Mutations at a nanobody interface with a DUF982 protein

The surface covered by this nanobody is a mostly helical face of a DUF982 domain-containing protein from Rhizobiaceae. Small and branched hydrophobic side chains form its centre, with polar and charged residues around them. Each verdict on whether a mutation strengthens, weakens or maintains binding is computed rather than measured, as is each structure.

Target sequence: MIEKWWQEPVVLELDGIGKYRTIRNTREAAECLLDTWPVHDGNAYKAAIRMCGHVLRGEQPVDYARQDFIAAAVEAFIHVRA

Starting nanobody: QVQLQESGGGLVQPGGSLRLSCAASGFTSSDSYESWVRQAPGEGREWVSGIFSGRGTTDYADSVKGRFTIARDNVKNTLYLLMDSLKSDDTAVYYCAKVDFYKVGGRNHIQMSWGQGTQVTVSS

Numbering runs sequentially along each chain, without an antibody scheme, and residues belong to the nanobody unless assigned to the target. Initially, Tyr33 in CDR1, Phe52 in CDR2 and Phe101 in CDR3 cover the target helix from Gln67 to Val74. Arg55 pairs with target Asp68, framework residues Val37, Arg45 and Trp47 gather around target Phe77, and Arg107 and Asn108 reach target Glu8. Each design derives from the best so far, called the parent.

The first design has asparagine in place of Asp31, proline in place of His109 and histidine in place of Met112. Predicted binding is essentially unchanged, and the parent stays. Residues 31 and 55 both lose hydrogen bonds to target Gln67. In CDR3, His112 rests against target Val74 as methionine does, suggesting that this contact does not require methionine.

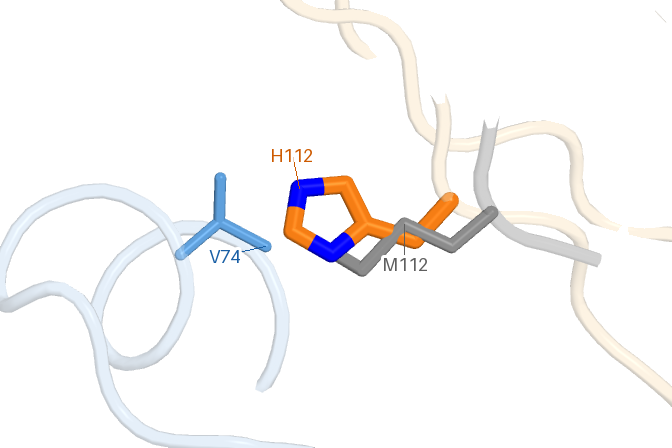
Histidine (orange) in place of Met112 (gray), beside target Val74 (blue). In every panel, a dashed line is a polar contact in that particular model; the text follows the consensus of the predictions, so the two can differ.

With glutamate in place of Phe52 and methionine in place of Arg55, predicted binding is much weaker. No reliable binding geometry emerges. In the parent, Phe52 lies across target Gln67, Asp68 and Ala71. Adding an acid near target Asp68 while removing its salt-bridge partner plausibly turns attraction into repulsion.

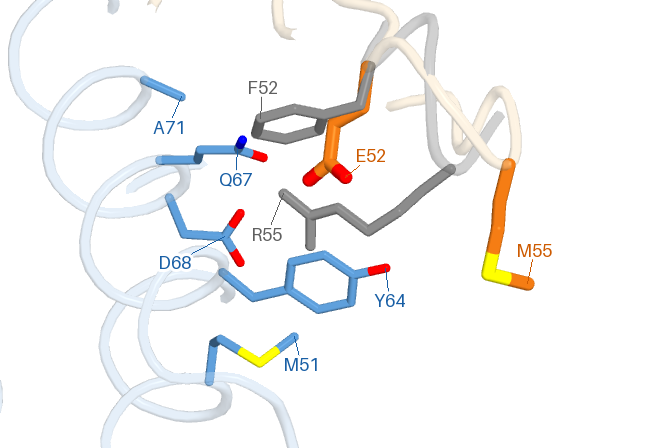
Glu52 and Met55 overlaid on the parent complex, near target Tyr64, Gln67 and Asp68.

Histidine in place of Phe52, arginine in place of Asn108 and tyrosine in place of Ile110 are together predicted to be very damaging. The nanobody cannot be placed with confidence. A smaller, more polar ring at 52 may cover the helix poorly, although the CDR3 mutations also alter residues that meet target Glu8 and Ala82.

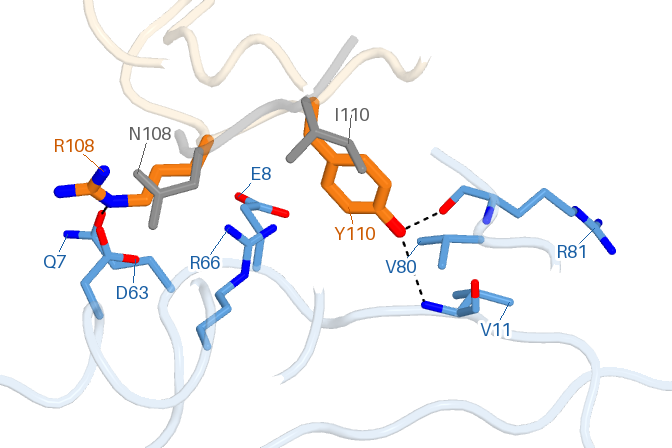
The Tyr110 and Arg108 mutations, with target Glu8, Arg66 and Arg81.

A design with isoleucine in place of Tyr33, lysine in place of Val99 and histidine in place of Asn108 is far less likely to bind, by the model. Its contacts are uncertain. It removes the ring over target Ala71 and Val74 and puts a charge where valine grazes target Ile70 and Val74, either of which could disrupt this hydrophobic patch.

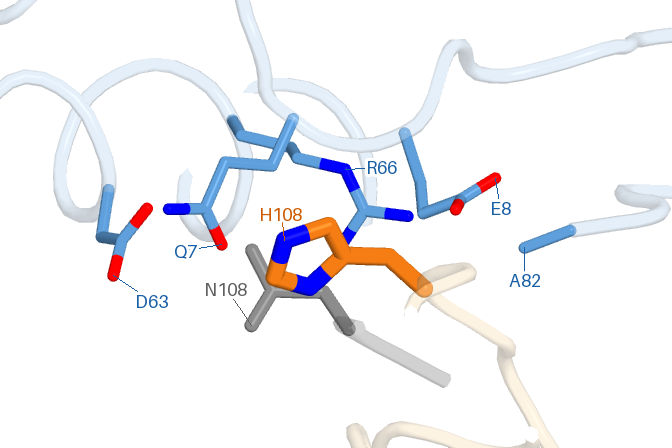
His108 overlaid on the parent complex, near target Gln7, Glu8 and Arg66.

Serine in place of Arg55 and leucine in place of Phe101 sharply reduce predicted binding. No dependable complex is obtained. Serine is probably too short to reproduce arginine's contacts with target Tyr64, Gln67 and Asp68, and leucine lacks the flat face that Phe101 presents to target Gln67 and Ile70.

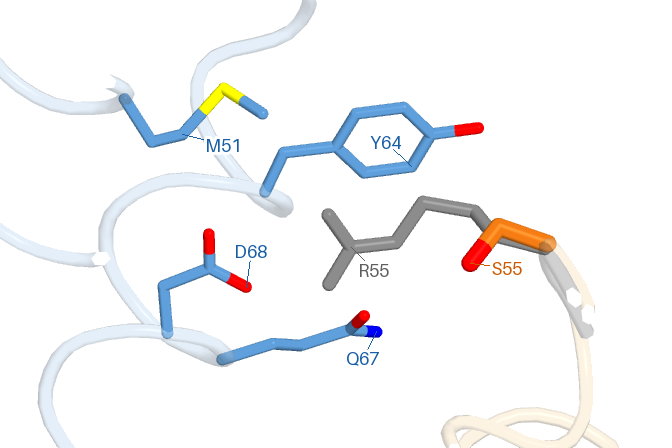
Ser55 overlaid on the parent complex, near target Tyr64, Gln67 and Asp68.

Asparagine in place of Asp31, aspartate in place of Asn108 and histidine in place of Met112 are predicted to be tolerated, but are not carried forward. Asp108 still lies against target Glu8, despite the like charge of target Asp63 nearby. Both hydrogen bonds to target Gln67 again disappear, which suggests that they contribute little.

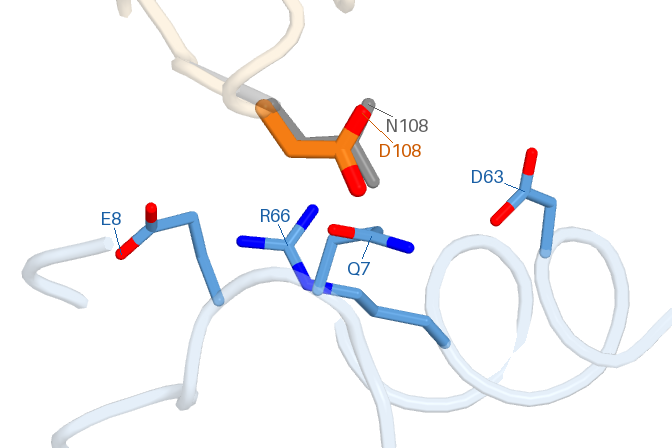
The Asp108 mutation, with target Glu8, Asp63 and Arg66.

The next design carries methionine in place of Arg55, proline in place of Asp59 and threonine in place of Val99, and is far inferior by the score. Its position on the target is unresolved. Methionine cannot form the salt bridge to target Asp68, and proline may distort the backbone where Tyr60 bonds to target Asn43.

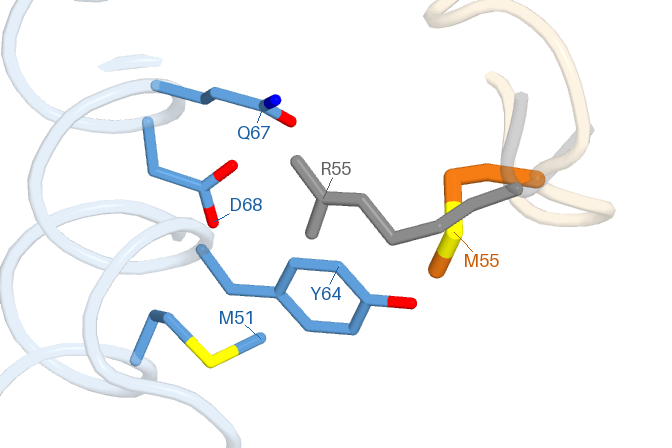
Met55 overlaid on the parent complex, near target Met51, Tyr64 and Asp68.

With tryptophan in place of Tyr33, tyrosine in place of Ser35 and methionine in place of Asn108, predicted binding is greatly reduced. The model finds no convincing arrangement. Both CDR1 positions lie near target Val74 in the parent, so enlarging them together may crowd the helix.

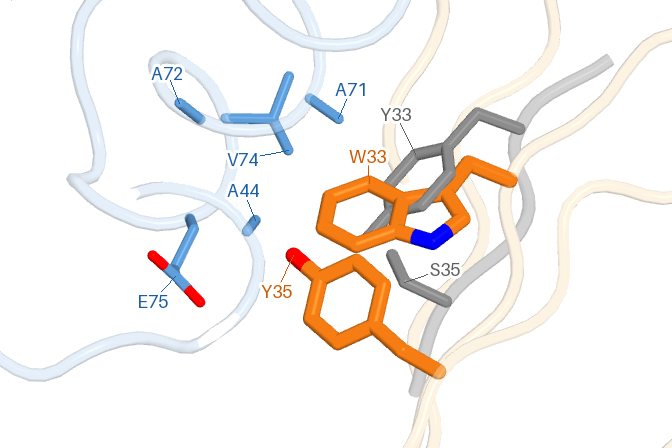
The Trp33 and Tyr35 mutations, with target Ala71, Val74 and Glu75.

Arginine in place of Val104, proline in place of His109 and phenylalanine in place of Gln111 make predicted binding much stronger, and this design becomes the parent. Their own contacts do not explain the gain: none of these CDR3 positions holds the target steadily before or after, and Pro109 only brushes target Glu8. Elsewhere, Tyr102 now lies against target Gln7, Glu8 and Arg66 and hydrogen-bonds to target Asp63, while Phe101 makes a backbone hydrogen bond with target Arg66. The mutations may favour a better loop shape, although proline brings no evident gain in the first design and cannot be credited alone.

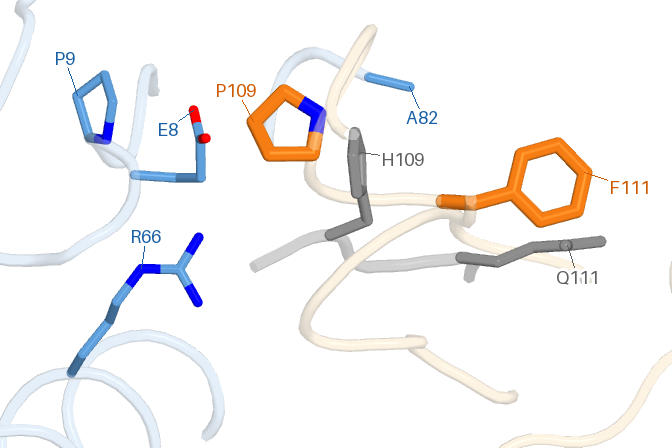
The Pro109 and Phe111 mutations, with target Glu8, Pro9 and Ala82.

Valine in place of Arg104, with arginine in place of both Asn108 and Pro109, is predicted to be strongly damaging. Arg108 gains a salt bridge to target Asp63 and a hydrogen bond to target Gln7, while Arg55 loses its bond to target Gln67. These contacts account poorly for the decline, which may instead reflect removing two of the three newly adopted residues.

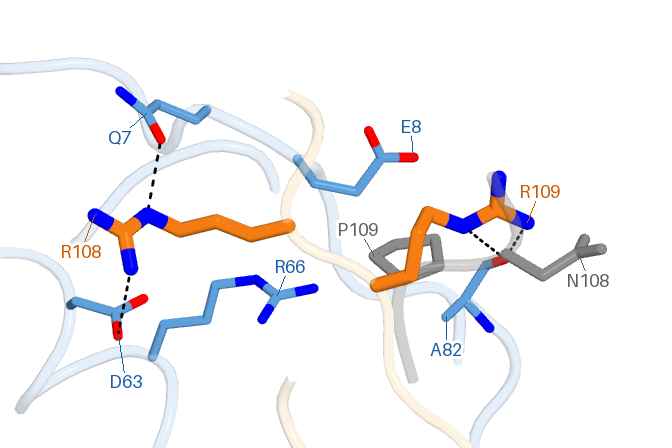
The Arg108 and Arg109 mutations with the parent superimposed, near target Gln7, Glu8 and Asp63.

Leucine in place of Phe52, glutamine in place of Phe101 and histidine in place of Tyr102 leave the nanobody much less likely to bind, by the model. No trustworthy placement results. The two phenylalanines normally flank target Gln67 and cover target Ala71 and Ile70, so losing both rings probably removes much of the central packing.

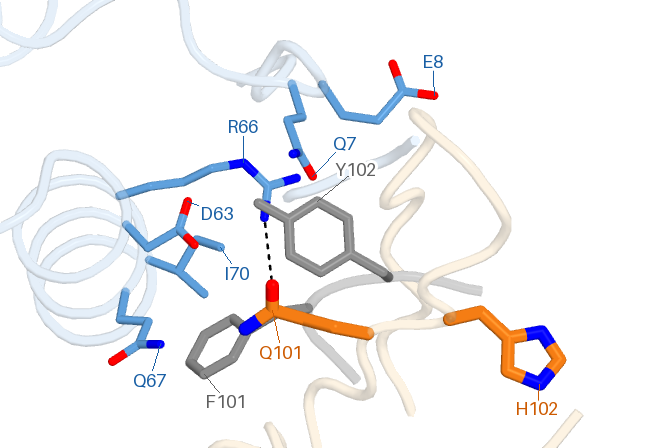
The Gln101 and His102 mutations, with target Arg66, Gln67 and Ile70.

With glutamate in place of Tyr102, arginine in place of Gly106 and asparagine in place of Pro109, predicted binding is about the same, and the parent is retained. Glu102 keeps none of tyrosine's steady contacts, Arg106 grazes target Glu8, and Asn109 hydrogen-bonds to target Arg66. Either the new interactions compensate or Tyr102 matters less than its contacts suggest.

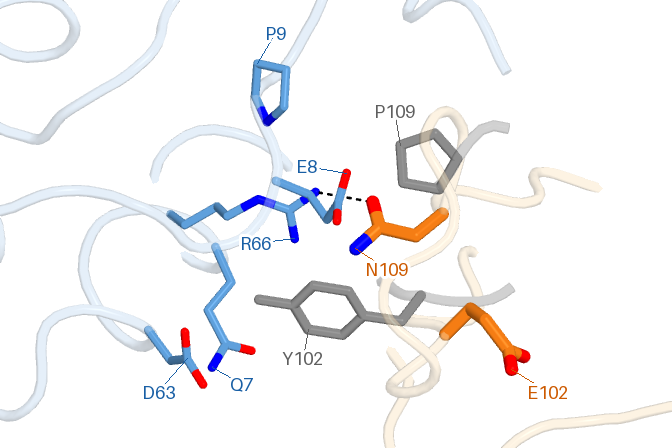
The Glu102 and Asn109 mutations, with target Glu8, Asp63 and Arg66.

Arginine in place of Gly54 and histidine in place of Met112 are predicted to be advantageous, and both pass into a new parent. Position 54 in CDR2 has no steady target contact before or after, and His112 gives up methionine's packing against target Val74, so these contacts leave the gain unexplained. Two earlier designs containing His112 show no benefit, which points tentatively to Arg54, but no design isolates it.

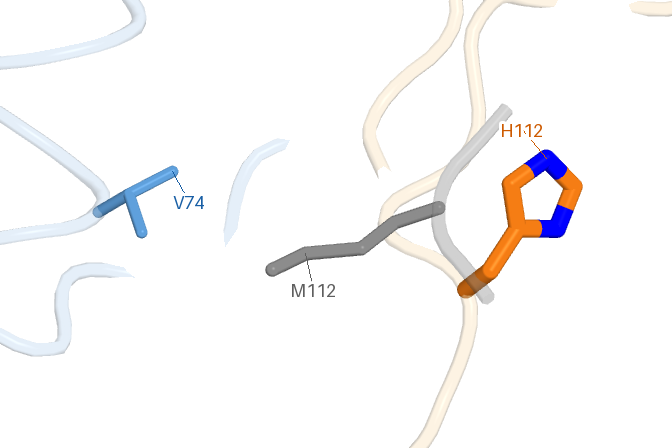
The His112 mutation, with target Val74.

A design with alanine in place of Tyr33 and lysine in place of both Arg55 and Tyr102 is markedly inferior by the score. Its binding geometry is uncertain. Alanine probably leaves target Ala71 and Val74 poorly covered. Lysine preserves the charge at 55, but the accompanying mutations obscure whether it can stand in for arginine.

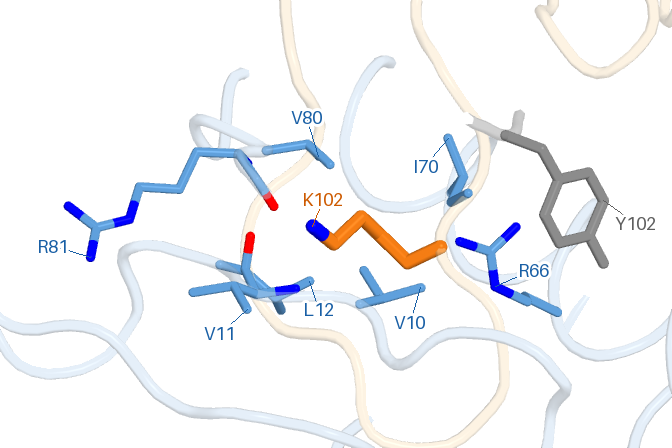
Lys102 overlaid on the parent complex, with target Val10, Arg66 and Ile70.

With leucine in place of Tyr33 and valine in place of Pro109, predicted binding is far weaker. Leucine still meets target Ala71 but no longer reaches target Val74, and Val109 only skims target Ala82, against which the parent's proline rests. Tyr102 also loses its packing with target Glu8 and Arg66. Hydrophobicity alone may be insufficient at 33, though a shift in CDR3 could share responsibility.

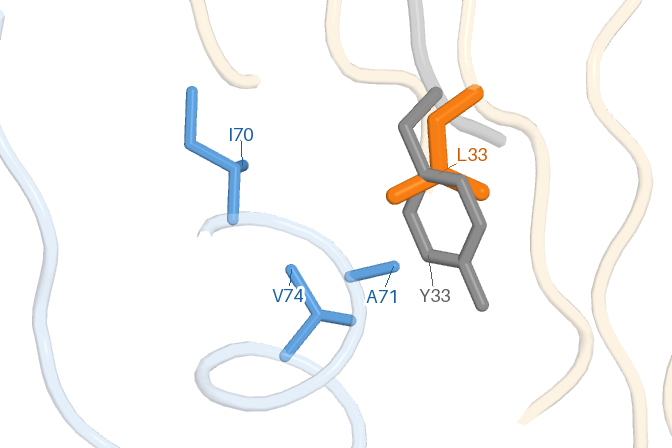
The Leu33 mutation, with target Ile70, Ala71 and Val74.

Asparagine in place of both Asp59 and Phe101, with histidine in place of Pro109, reduces predicted binding. Residue 59 shifts from target Asn43 to Ala44, and His109 scarcely reaches target Ala82. Asn101 loses the ring's packing and the backbone bond to target Arg66, while Val99 leaves target Ile70 and Tyr102 loses its bond to target Asp63. New contacts from Asn108 and Ile110 to the target's loops apparently cannot offset a looser hold on the helix.

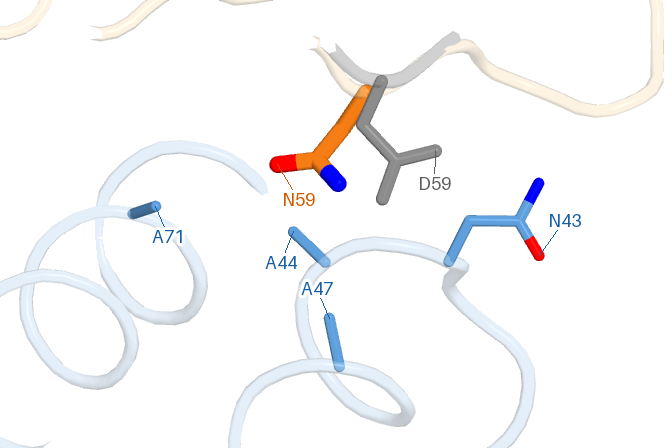
The Asn59 mutation, with target Asn43, Ala44 and Ala47.

Leucine in place of Arg55 and tryptophan in place of Asp59 are predicted to be severely damaging. The complex cannot be modelled reliably. Both mutations bring hydrophobic side chains to polar partners: leucine cannot pair with target Asp68, and tryptophan may be too bulky beside target Asn43.

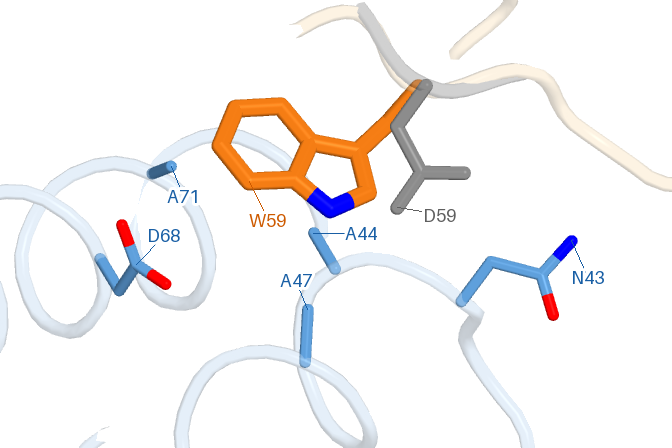
Trp59 overlaid on the parent complex, near target Asn43, Ala44 and Asp68.

Aspartate in place of Val99, leucine in place of Phe101 and asparagine in place of Tyr102 give much weaker predicted binding. The new contacts cannot be established. In the parent, Val99 and Phe101 both press against target Ile70, where a partly buried acid and the loss of a ring would plausibly be costly.

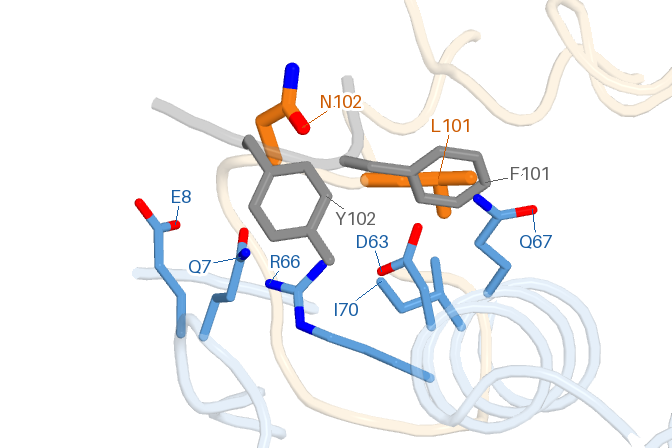
Asn102 and Leu101 overlaid on the parent complex, near target Asp63, Arg66 and Ile70.

The best design overall differs from the start by Arg54, Arg104, Pro109, Phe111 and His112. Its predicted binding is much stronger, and its interface is modelled with confidence, with Pro109 against target Ala82 and Phe111 now against target Val74.

Final nanobody: QVQLQESGGGLVQPGGSLRLSCAASGFTSSDSYESWVRQAPGEGREWVSGIFSRRGTTDYADSVKGRFTIARDNVKNTLYLLMDSLKSDDTAVYYCAKVDFYKRGGRNPIFHSWGQGTQVTVSS

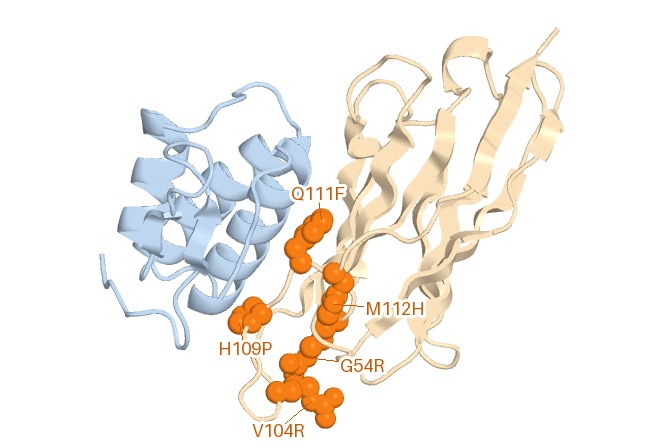
The final complex, with the target pale blue, the nanobody pale orange and the mutated side chains as orange spheres.

For this target, the predictions favour aromatic side chains over the central helix: Tyr33 on target Ala71 and Val74, Phe52 on target Gln67, Asp68 and Ala71, and Phe101, supported by a small hydrophobic Val99, on target Ile70. They also favour a long, positively charged Arg55 opposite target Asp68. Every design altering one of these five positions fares worse, although always with other mutations present, so individual contributions remain inferred. The framework contacts around target Phe77 persist in the final design but are untested.

The predictions disfavour shrinking those rings, adding bulk at 33 and 35 together, placing charge at 99, or making positions 55 and 59 hydrophobic. They allow more freedom at 31, 102, 108, 109 and 112 in some combinations, and extra peripheral contacts do not guarantee improvement. The predicted gains come from keeping the aromatic core and its salt bridge intact while changing nearby loop positions, most of which initially make little contact with the target.